Researcher: The target is an SRPBCC domain-containing protein from Actinomycetota, possibly just one domain of it: MAGSTGRNNDIISLRIVTQFPAEAARIFSIIGDGGQWPETLDPRILKRNPNSRVIAALADFSRPEFTIEPNTEGCEVTLLHDLIQNDEDRNEYQKLWSAWFKTINKRVTV

The starting nanobody, numbered sequentially along its chain, is: EVQLVESGGGLVQAGGSLRLSCVASGIDVSDNDFAWYRQPPGNERDWVATIFSTLTRYADSVKGRFTVSRDNAKNTLYLQMNSLEPEDTATYYCWDFEDRIWGQGTLVTVSS

Predicted structure:
């Protein structure tokens, strides 16, 4: 739990939850490889917890974090993308991430 | 429990220097990623600097004047602020990326 802080609701973020019909290791092999991210992002991967978590920094100082949780249908991926500078950027990120997740889903669906 | 406590703020003349500290407990500074933000009076919180594993980045407005660093032995982050300007007046916060925690903040006032 956060201690005494400034106002967290001043941080612009987005959250996307997507279910994939593939094992966590397969999804991690894609998300954990910065070279497979949408090319406009050029991420710096800061942390990889195998098969479960990826944290990166983007050039605009924002912080995408993917959490991958296995379940009976494959795995569920939660993207929490923090420290976005403005609403316009958040809207563009929403479109970009949604399109990328659709691409991943096509790749992992036989 | 993870906590971040900022200190070192105060009143300083324009052109002066000040070093802020952010003492972490419940996490290791060496193993985690952090940022400094500031909130000018009556304004939104602005990004100042980031210290990731192998990456240090600065907002254009502070580049060349501010330096962020770690002291792992003291489990502390520092923000060295040089050539301070009245526009640097703000409450300064450190941010823990993994736990999504802010500190309480430390006020810096730069007088002309």
């Amino acid at each position: 739990m956060a201690g005494s802080t400034g106002r967290n609701n001043d941080i612009i973020s987005l959250r996307i939850v997507t279910q994939f019909p593939a094992e966590a290791a397969r999804i991690f092999s894609i998300i954990g490889d910065g070279g497979q991210w949408p090319e406009t992002l050029d991420p710096r991967i800061l942390k990889r917890n195998p098969n479960s978590r990826v944290i990166a920094a983007l050039a605009d100082f924002s912080r995408p974090e993917f959490t991958i949780e296995p379940n009976t249908e494959g795995c569920e991926v939660t993207l929490l993308h923090d420290l976005i500078q403005n609403d316009e950027d958040r809207n563009e990120y929403q479109k970009l991430w949604s399109a990328w997740f659709k691409t991943i889903n096509k790749r992992v669906t036989v | 429990e993870v906590q971040l406590v900022e200190s070192g703020g105060g009143l300083v003349q324009a052109g002066g220097s000040l070093r802020l500290s952010c003492v972490a407990s419940g996490i290791d500074v060496s193993d985690n990623d952090f940022a400094w933000y500031r909130q000018p009076p009556g304004n939104e919180r602005d990004w100042v600097a980031t210290i990731f594993s192998t990456l240090t980045r600065y907002a254009d407005s502070v580049k060349g004047r501010f330096t962020v660093s770690r002291d792992n032995a003291k489990n502390t982050l520092y923000l060295q602020m040089n050539s301070l300007e009245p526009e640097d007046t703000a409450t300064y916060y450190c941010w823990d990326f993994e736990d999504r925690i802010w500190g309480q903040g430390t006020l810096v006032t730069v007088s002309s």

Modeller: All structures and binding effects here are computed from modelled interfaces, and none is measured.

Researcher: The first step is Leu55Asp in the binder's CDR2, where leucine only grazes the target's Arg44. What happens?

Modeller: Predicted affinity increases greatly, and this becomes the reference, the design to beat. Asp55 forms a salt bridge with Arg44, probably suiting that positive charge better than a hydrocarbon does. The pose also shifts, bringing binder Asp33 against target Leu46 and binder Arg57 near Arg44, so the bridge may not be the whole explanation.

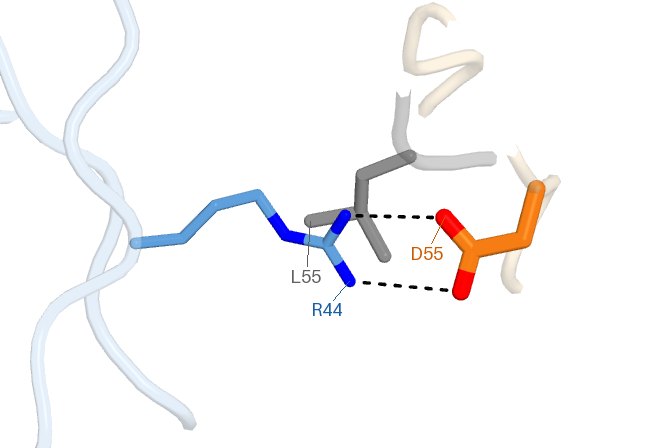
Leu55Asp beside target Arg44, with the old side chain gray, the new one orange and target residues blue. Each close-up shows one of several predicted models, with close polar atoms joined by dashes; the discussion ignores those that don't recur across predictions.

Researcher: In CDR1, Asp33 now rests against the target's Leu46. What about Asp33Ile?

Modeller: It is strongly disfavored by the calculation, so Asp33 stays. The variant has no reliable placement on the target. Isoleucine would seem a natural neighbor for leucine, and that contact does not explain the result.

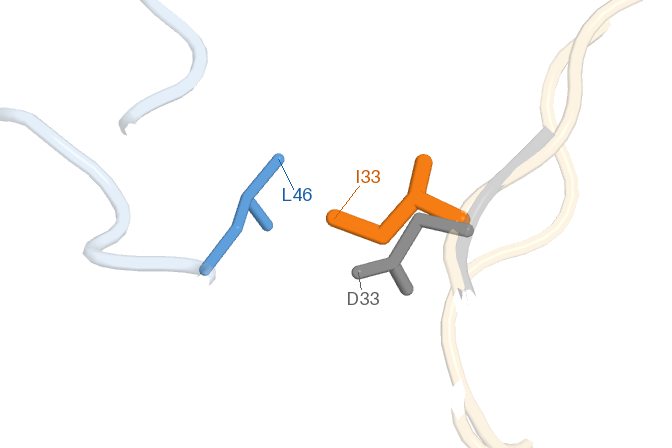
Asp33Ile near target Leu46, with the variant overlaid on the earlier pose.

Researcher: Arg100 in CDR3 makes a salt bridge with target Asp82 and lies against Leu80 and the like-charged Arg63. How does Arg100Asn fare?

Modeller: It is predicted to be very damaging, and no convincing complex emerges. Asparagine is short and neutral, so losing the bridge and the packing probably outweighs any relief from repulsion by Arg63.

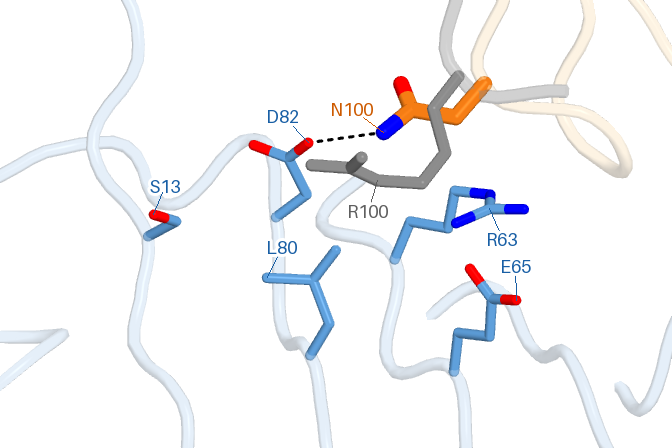
Arg100Asn with target Arg63, Glu65, Leu80 and Asp82.

Researcher: Also in CDR3, Phe97 contacts the target's Leu46, Arg63 and Leu83, with a backbone hydrogen bond to Arg63. What does Phe97Met do?

Modeller: Predicted affinity decreases sharply, and the binder's position becomes uncertain. Methionine is hydrophobic too, but a flexible chain may be a poor substitute for a flat ring among two leucines and an arginine.

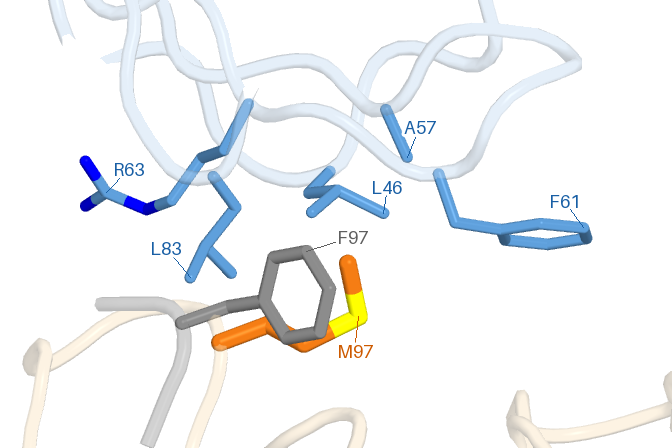
Phe97Met among target Leu46, Ala57, Phe61, Arg63 and Leu83.

Researcher: Back in CDR2, Arg57 leans on target Phe61 and sits close to the positive Arg44. And Arg57Tyr?

Modeller: That is predicted to be advantageous, and it joins Asp55 in the reference. Tyr57 keeps the Phe61 contact and hydrogen-bonds to Arg44. Trading a repulsion for a hydrogen bond likely accounts for the gain, which comes even though binder Glu98 loses its salt bridge with target Arg53.

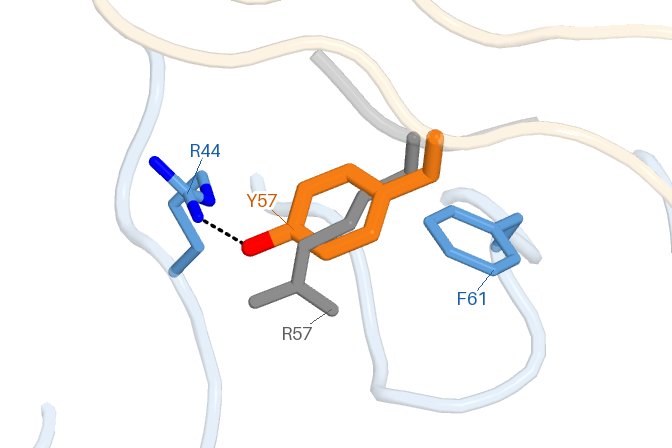
Arg57Tyr with target Arg44 and Phe61.

Researcher: Phe52, in the same loop, nestles against the target's Arg44, Leu46, Ala57 and Phe61. How is Phe52Tyr judged?

Modeller: It is predicted to impair binding severely, so Phe52 remains. Tyr52 still touches Leu46 and Ala57, reaches Arg63 and hydrogen-bonds to the Phe61 backbone, but the pose moves. Binder Asp33 gains a salt bridge with Arg63, while Trp95 meets target Ile11 and Phe97 meets Asp82. Meanwhile, binder Arg45 leaves Ile11, Thr50 leaves Phe61, and Tyr57 loses its bond to Arg44. This largely nonpolar site seems unable to take a hydroxyl without a costly rearrangement.

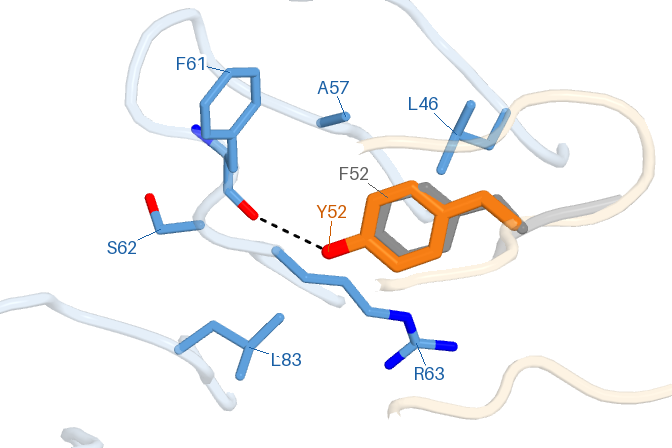
Phe52Tyr with target Leu46, Ala57, Phe61 and Arg63, the old binder overlaid on the new pose.

Researcher: Tyr57 has its hydrogen bond to target Arg44 and its contact with Phe61. What comes of Tyr57Trp?

Modeller: The calculation disfavors it heavily and gives no dependable pose, so tyrosine is kept. Tryptophan is bulkier and has no hydroxyl to accept a hydrogen bond from arginine, and either difference could matter.

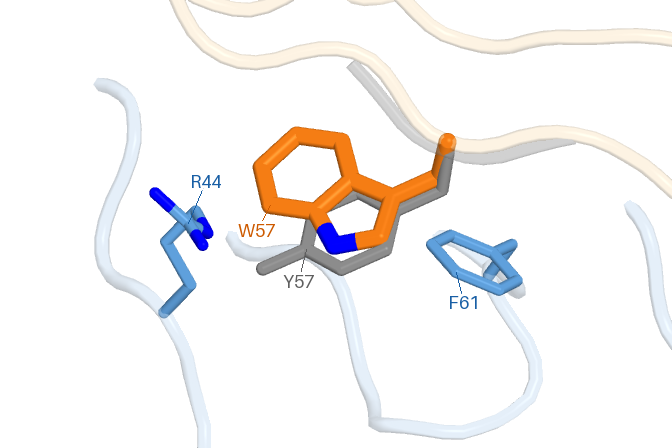
Tyr57Trp near target Arg44 and Phe61, with the variant overlaid on the earlier pose.

Researcher: Asp55 pairs with the target's Arg44. What is the effect of Asp55Glu?

Modeller: It is predicted to be tolerated, with about the same result, and the reference keeps aspartate. Glu55 makes the same salt bridge, suggesting that the negative charge matters more than the exact length.

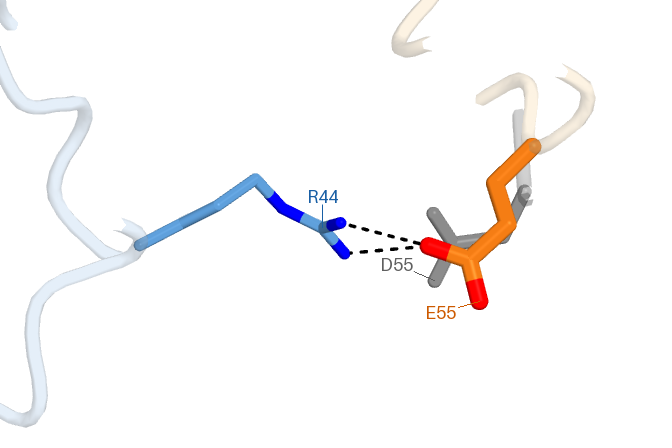
Asp55Glu beside target Arg44.

Researcher: Glu98 in CDR3 touches target Lys47 and Ile55, forms a salt bridge with Lys47, and has backbone hydrogen bonds to Arg53 and Arg63. What about Glu98Asp?

Modeller: This replacement is predicted to be very harmful, leaving no well-defined binding arrangement. The charge is unchanged, so perhaps the shorter side chain cannot lie along Lys47, or it alters the loop's backbone.

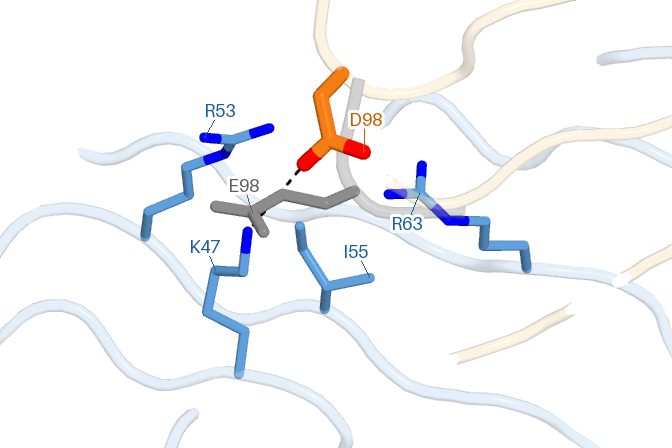
Glu98Asp with target Lys47, Arg53, Ile55 and Arg63.

Researcher: And Glu98Trp, starting from the same glutamate and the same contacts?

Modeller: It is predicted to be harmless, though without a real gain, so Glu98 stays. Trp98 gives up the salt bridge and the Ile55 contact, yet still rests on Lys47 and keeps both backbone hydrogen bonds. Taken with aspartate, this suggests that reach and backbone geometry count for more here than charge.

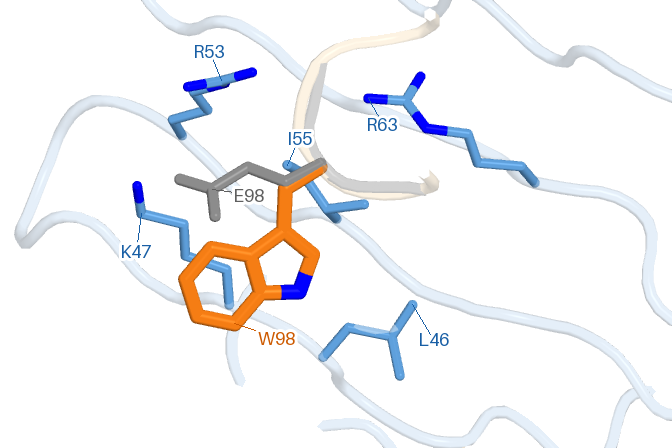
Glu98Trp with target Leu46, Lys47, Arg53, Ile55 and Arg63.

Researcher: Returning to Phe52, whose ring meets target Arg44, Leu46, Ala57 and Phe61, how does Phe52Asn do?

Modeller: Predicted affinity decreases steeply, and the binder cannot be placed reliably. A small polar amide would probably leave much of that surface uncovered. As with tyrosine, polarity seems to suit the site poorly.

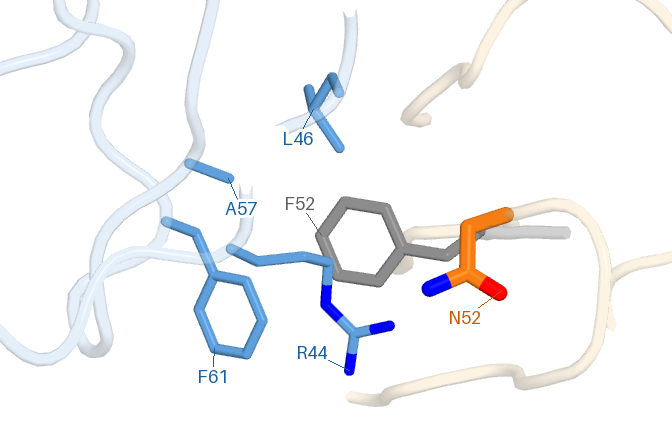
Phe52Asn near target Arg44, Leu46, Ala57 and Phe61, with the variant overlaid on the earlier pose.

Researcher: Phe97Met comes up again, now with Tyr57 present. The ring still contacts target Leu46, Arg63 and Leu83, and the backbone bonds to Arg63. What is the result?

Modeller: Once more it is predicted to be very damaging, with no trustworthy pose. Seeing this in both backgrounds strengthens the inference that position 97 needs a ring.

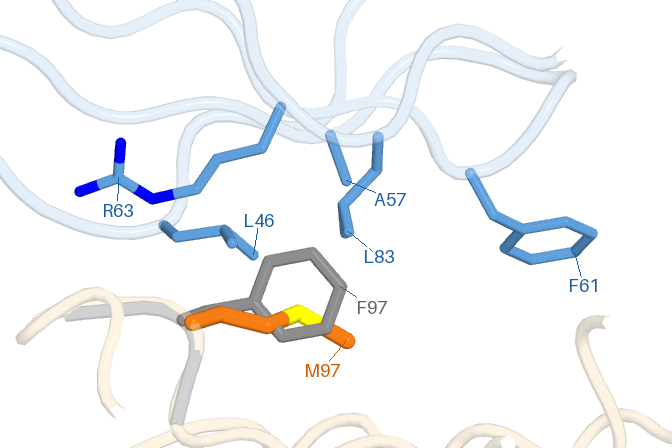
Phe97Met near target Leu46, Phe61, Arg63 and Leu83, with the variant overlaid on the earlier pose.

Researcher: Arg100 lies against target Arg63, Leu80 and Asp82, and keeps its salt bridge to Asp82. What happens with Arg100Tyr?

Modeller: It is predicted to impair binding greatly, and the modelled complex is too uncertain to interpret. Tyrosine offers ample surface but no positive charge, so bulk apparently cannot stand in for the pairing with Asp82.

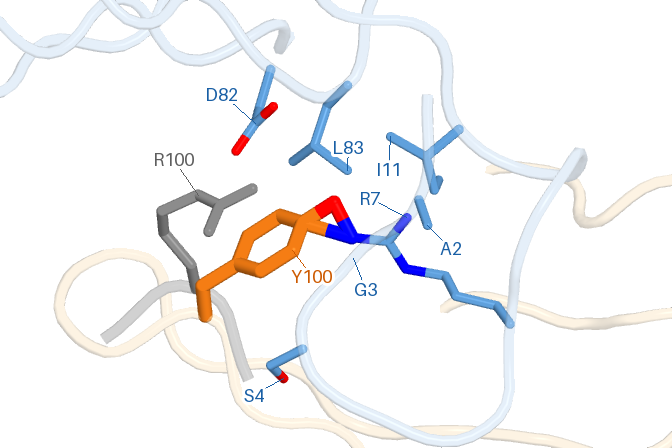
Arg100Tyr with target Arg7, Ile11, Asp82 and Leu83.

Researcher: What if that same arginine, with the same partners, undergoes Arg100Val?

Modeller: The calculation strongly disfavors it, and Arg100 is retained. Val100 touches only Arg63, losing Leu80 and Asp82. Binder Phe97 also comes away from target Leu83, although Glu98 regains its bridge to Arg53. Along with asparagine and tyrosine, this points to a need for a long, positive side chain.

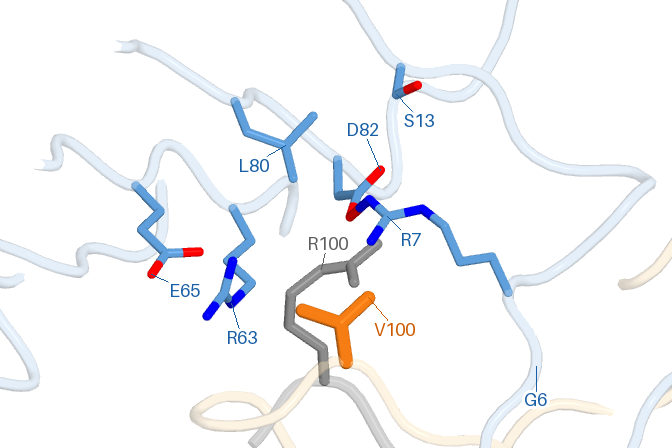
Arg100Val with target Arg63, Glu65, Leu80 and Asp82.

Researcher: Phe97 sits among target Leu46, Arg63 and Leu83, with its backbone bonded to Arg63. How does Phe97Tyr fare?

Modeller: It is predicted to improve binding, and Tyr97 enters the reference. All those contacts survive, and the side chain adds a hydrogen bond to the backbone of target Phe61. The hydroxyl seems to find a partner while the ring stays seated, whereas at position 52 the same replacement comes with a shifted pose and lost contacts.

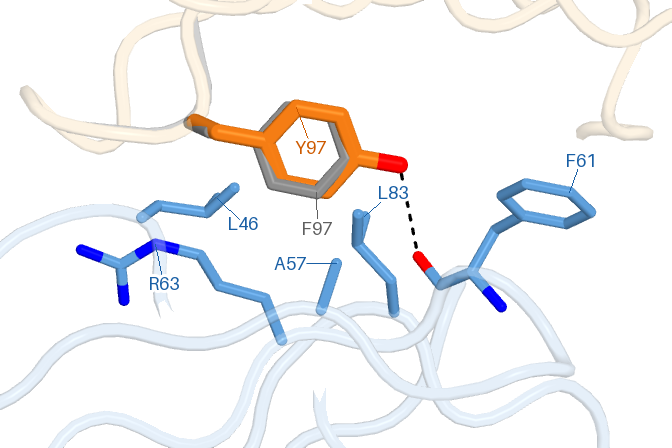
Phe97Tyr among target Leu46, Ala57, Phe61, Arg63 and Leu83.

Researcher: Asp55 still holds its salt bridge with target Arg44. What does Asp55Tyr do?

Modeller: It is predicted to be highly harmful, and no credible pose is found, so aspartate stays. Both acids outperform the neutral residues here, which suggests that this position depends on a negative charge facing Arg44.

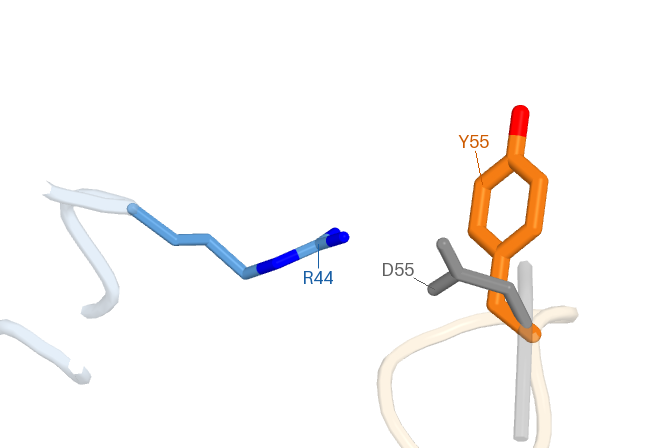
Asp55Tyr near target Arg44, with the variant overlaid on the earlier pose.

Researcher: And Phe52Lys, replacing the ring that contacts target Arg44, Leu46, Ala57 and Phe61?

Modeller: Predicted affinity decreases by a wide margin, with no clear placement of the binder, and the reference is unchanged. Lysine would bring a positive charge onto a mostly nonpolar patch beside Arg44, probably adding repulsion to the loss of the ring.

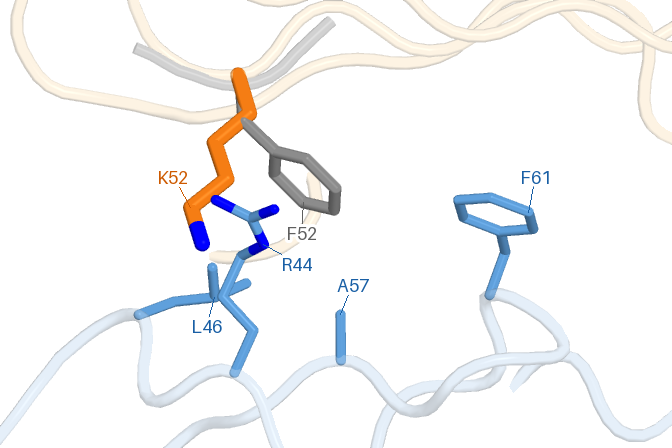
Phe52Lys near target Arg44, Leu46, Ala57 and Phe61, with the variant overlaid on the earlier pose.

Researcher: Which design comes out best overall?

Modeller: The one carrying Leu55Asp + Arg57Tyr + Phe97Tyr. It has a confidently modelled interface and is predicted to bind far better than the start. Its sequence is: EVQLVESGGGLVQAGGSLRLSCVASGIDVSDNDFAWYRQPPGNERDWVATIFSTDTYYADSVKGRFTVSRDNAKNTLYLQMNSLEPEDTATYYCWDYEDRIWGQGTLVTVSS

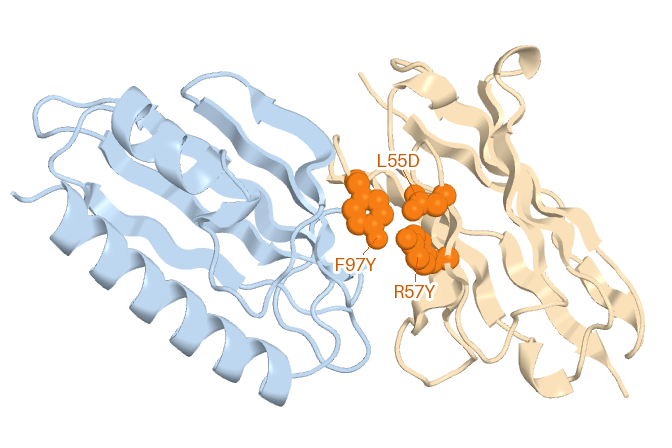
The whole final complex, with the target pale blue, the binder pale orange and the side chains that differ from the start as orange spheres.

Researcher: What does this target want from a binder?

Modeller: The predictions favor aromatic rings over the target's strand residues Leu46, Ala57 and Phe61, with matched polar partners around them. On the binder, that means phenylalanine at 52 and tyrosine at 97, whose hydroxyl reaches the Phe61 backbone. Target Arg44 is best met by an acid at 55 and tyrosine at 57, and target Asp82 by arginine at 100. Position 98 accepts glutamate or tryptophan, both long enough to rest on Lys47. Binder Tyr37, Trp95 and Trp102 cover target Leu83, Trp47 and Thr50 meet Phe61, and Arg45 meets Ile11, though none of these is varied here.

The calculations argue against polar or charged groups at 52, neutral residues at 55 or 100, arginine or tryptophan at 57, methionine at 97, aspartate at 98 and isoleucine at 33. Even a conservative replacement can carry a large predicted cost when the original side chain already fits its neighbors.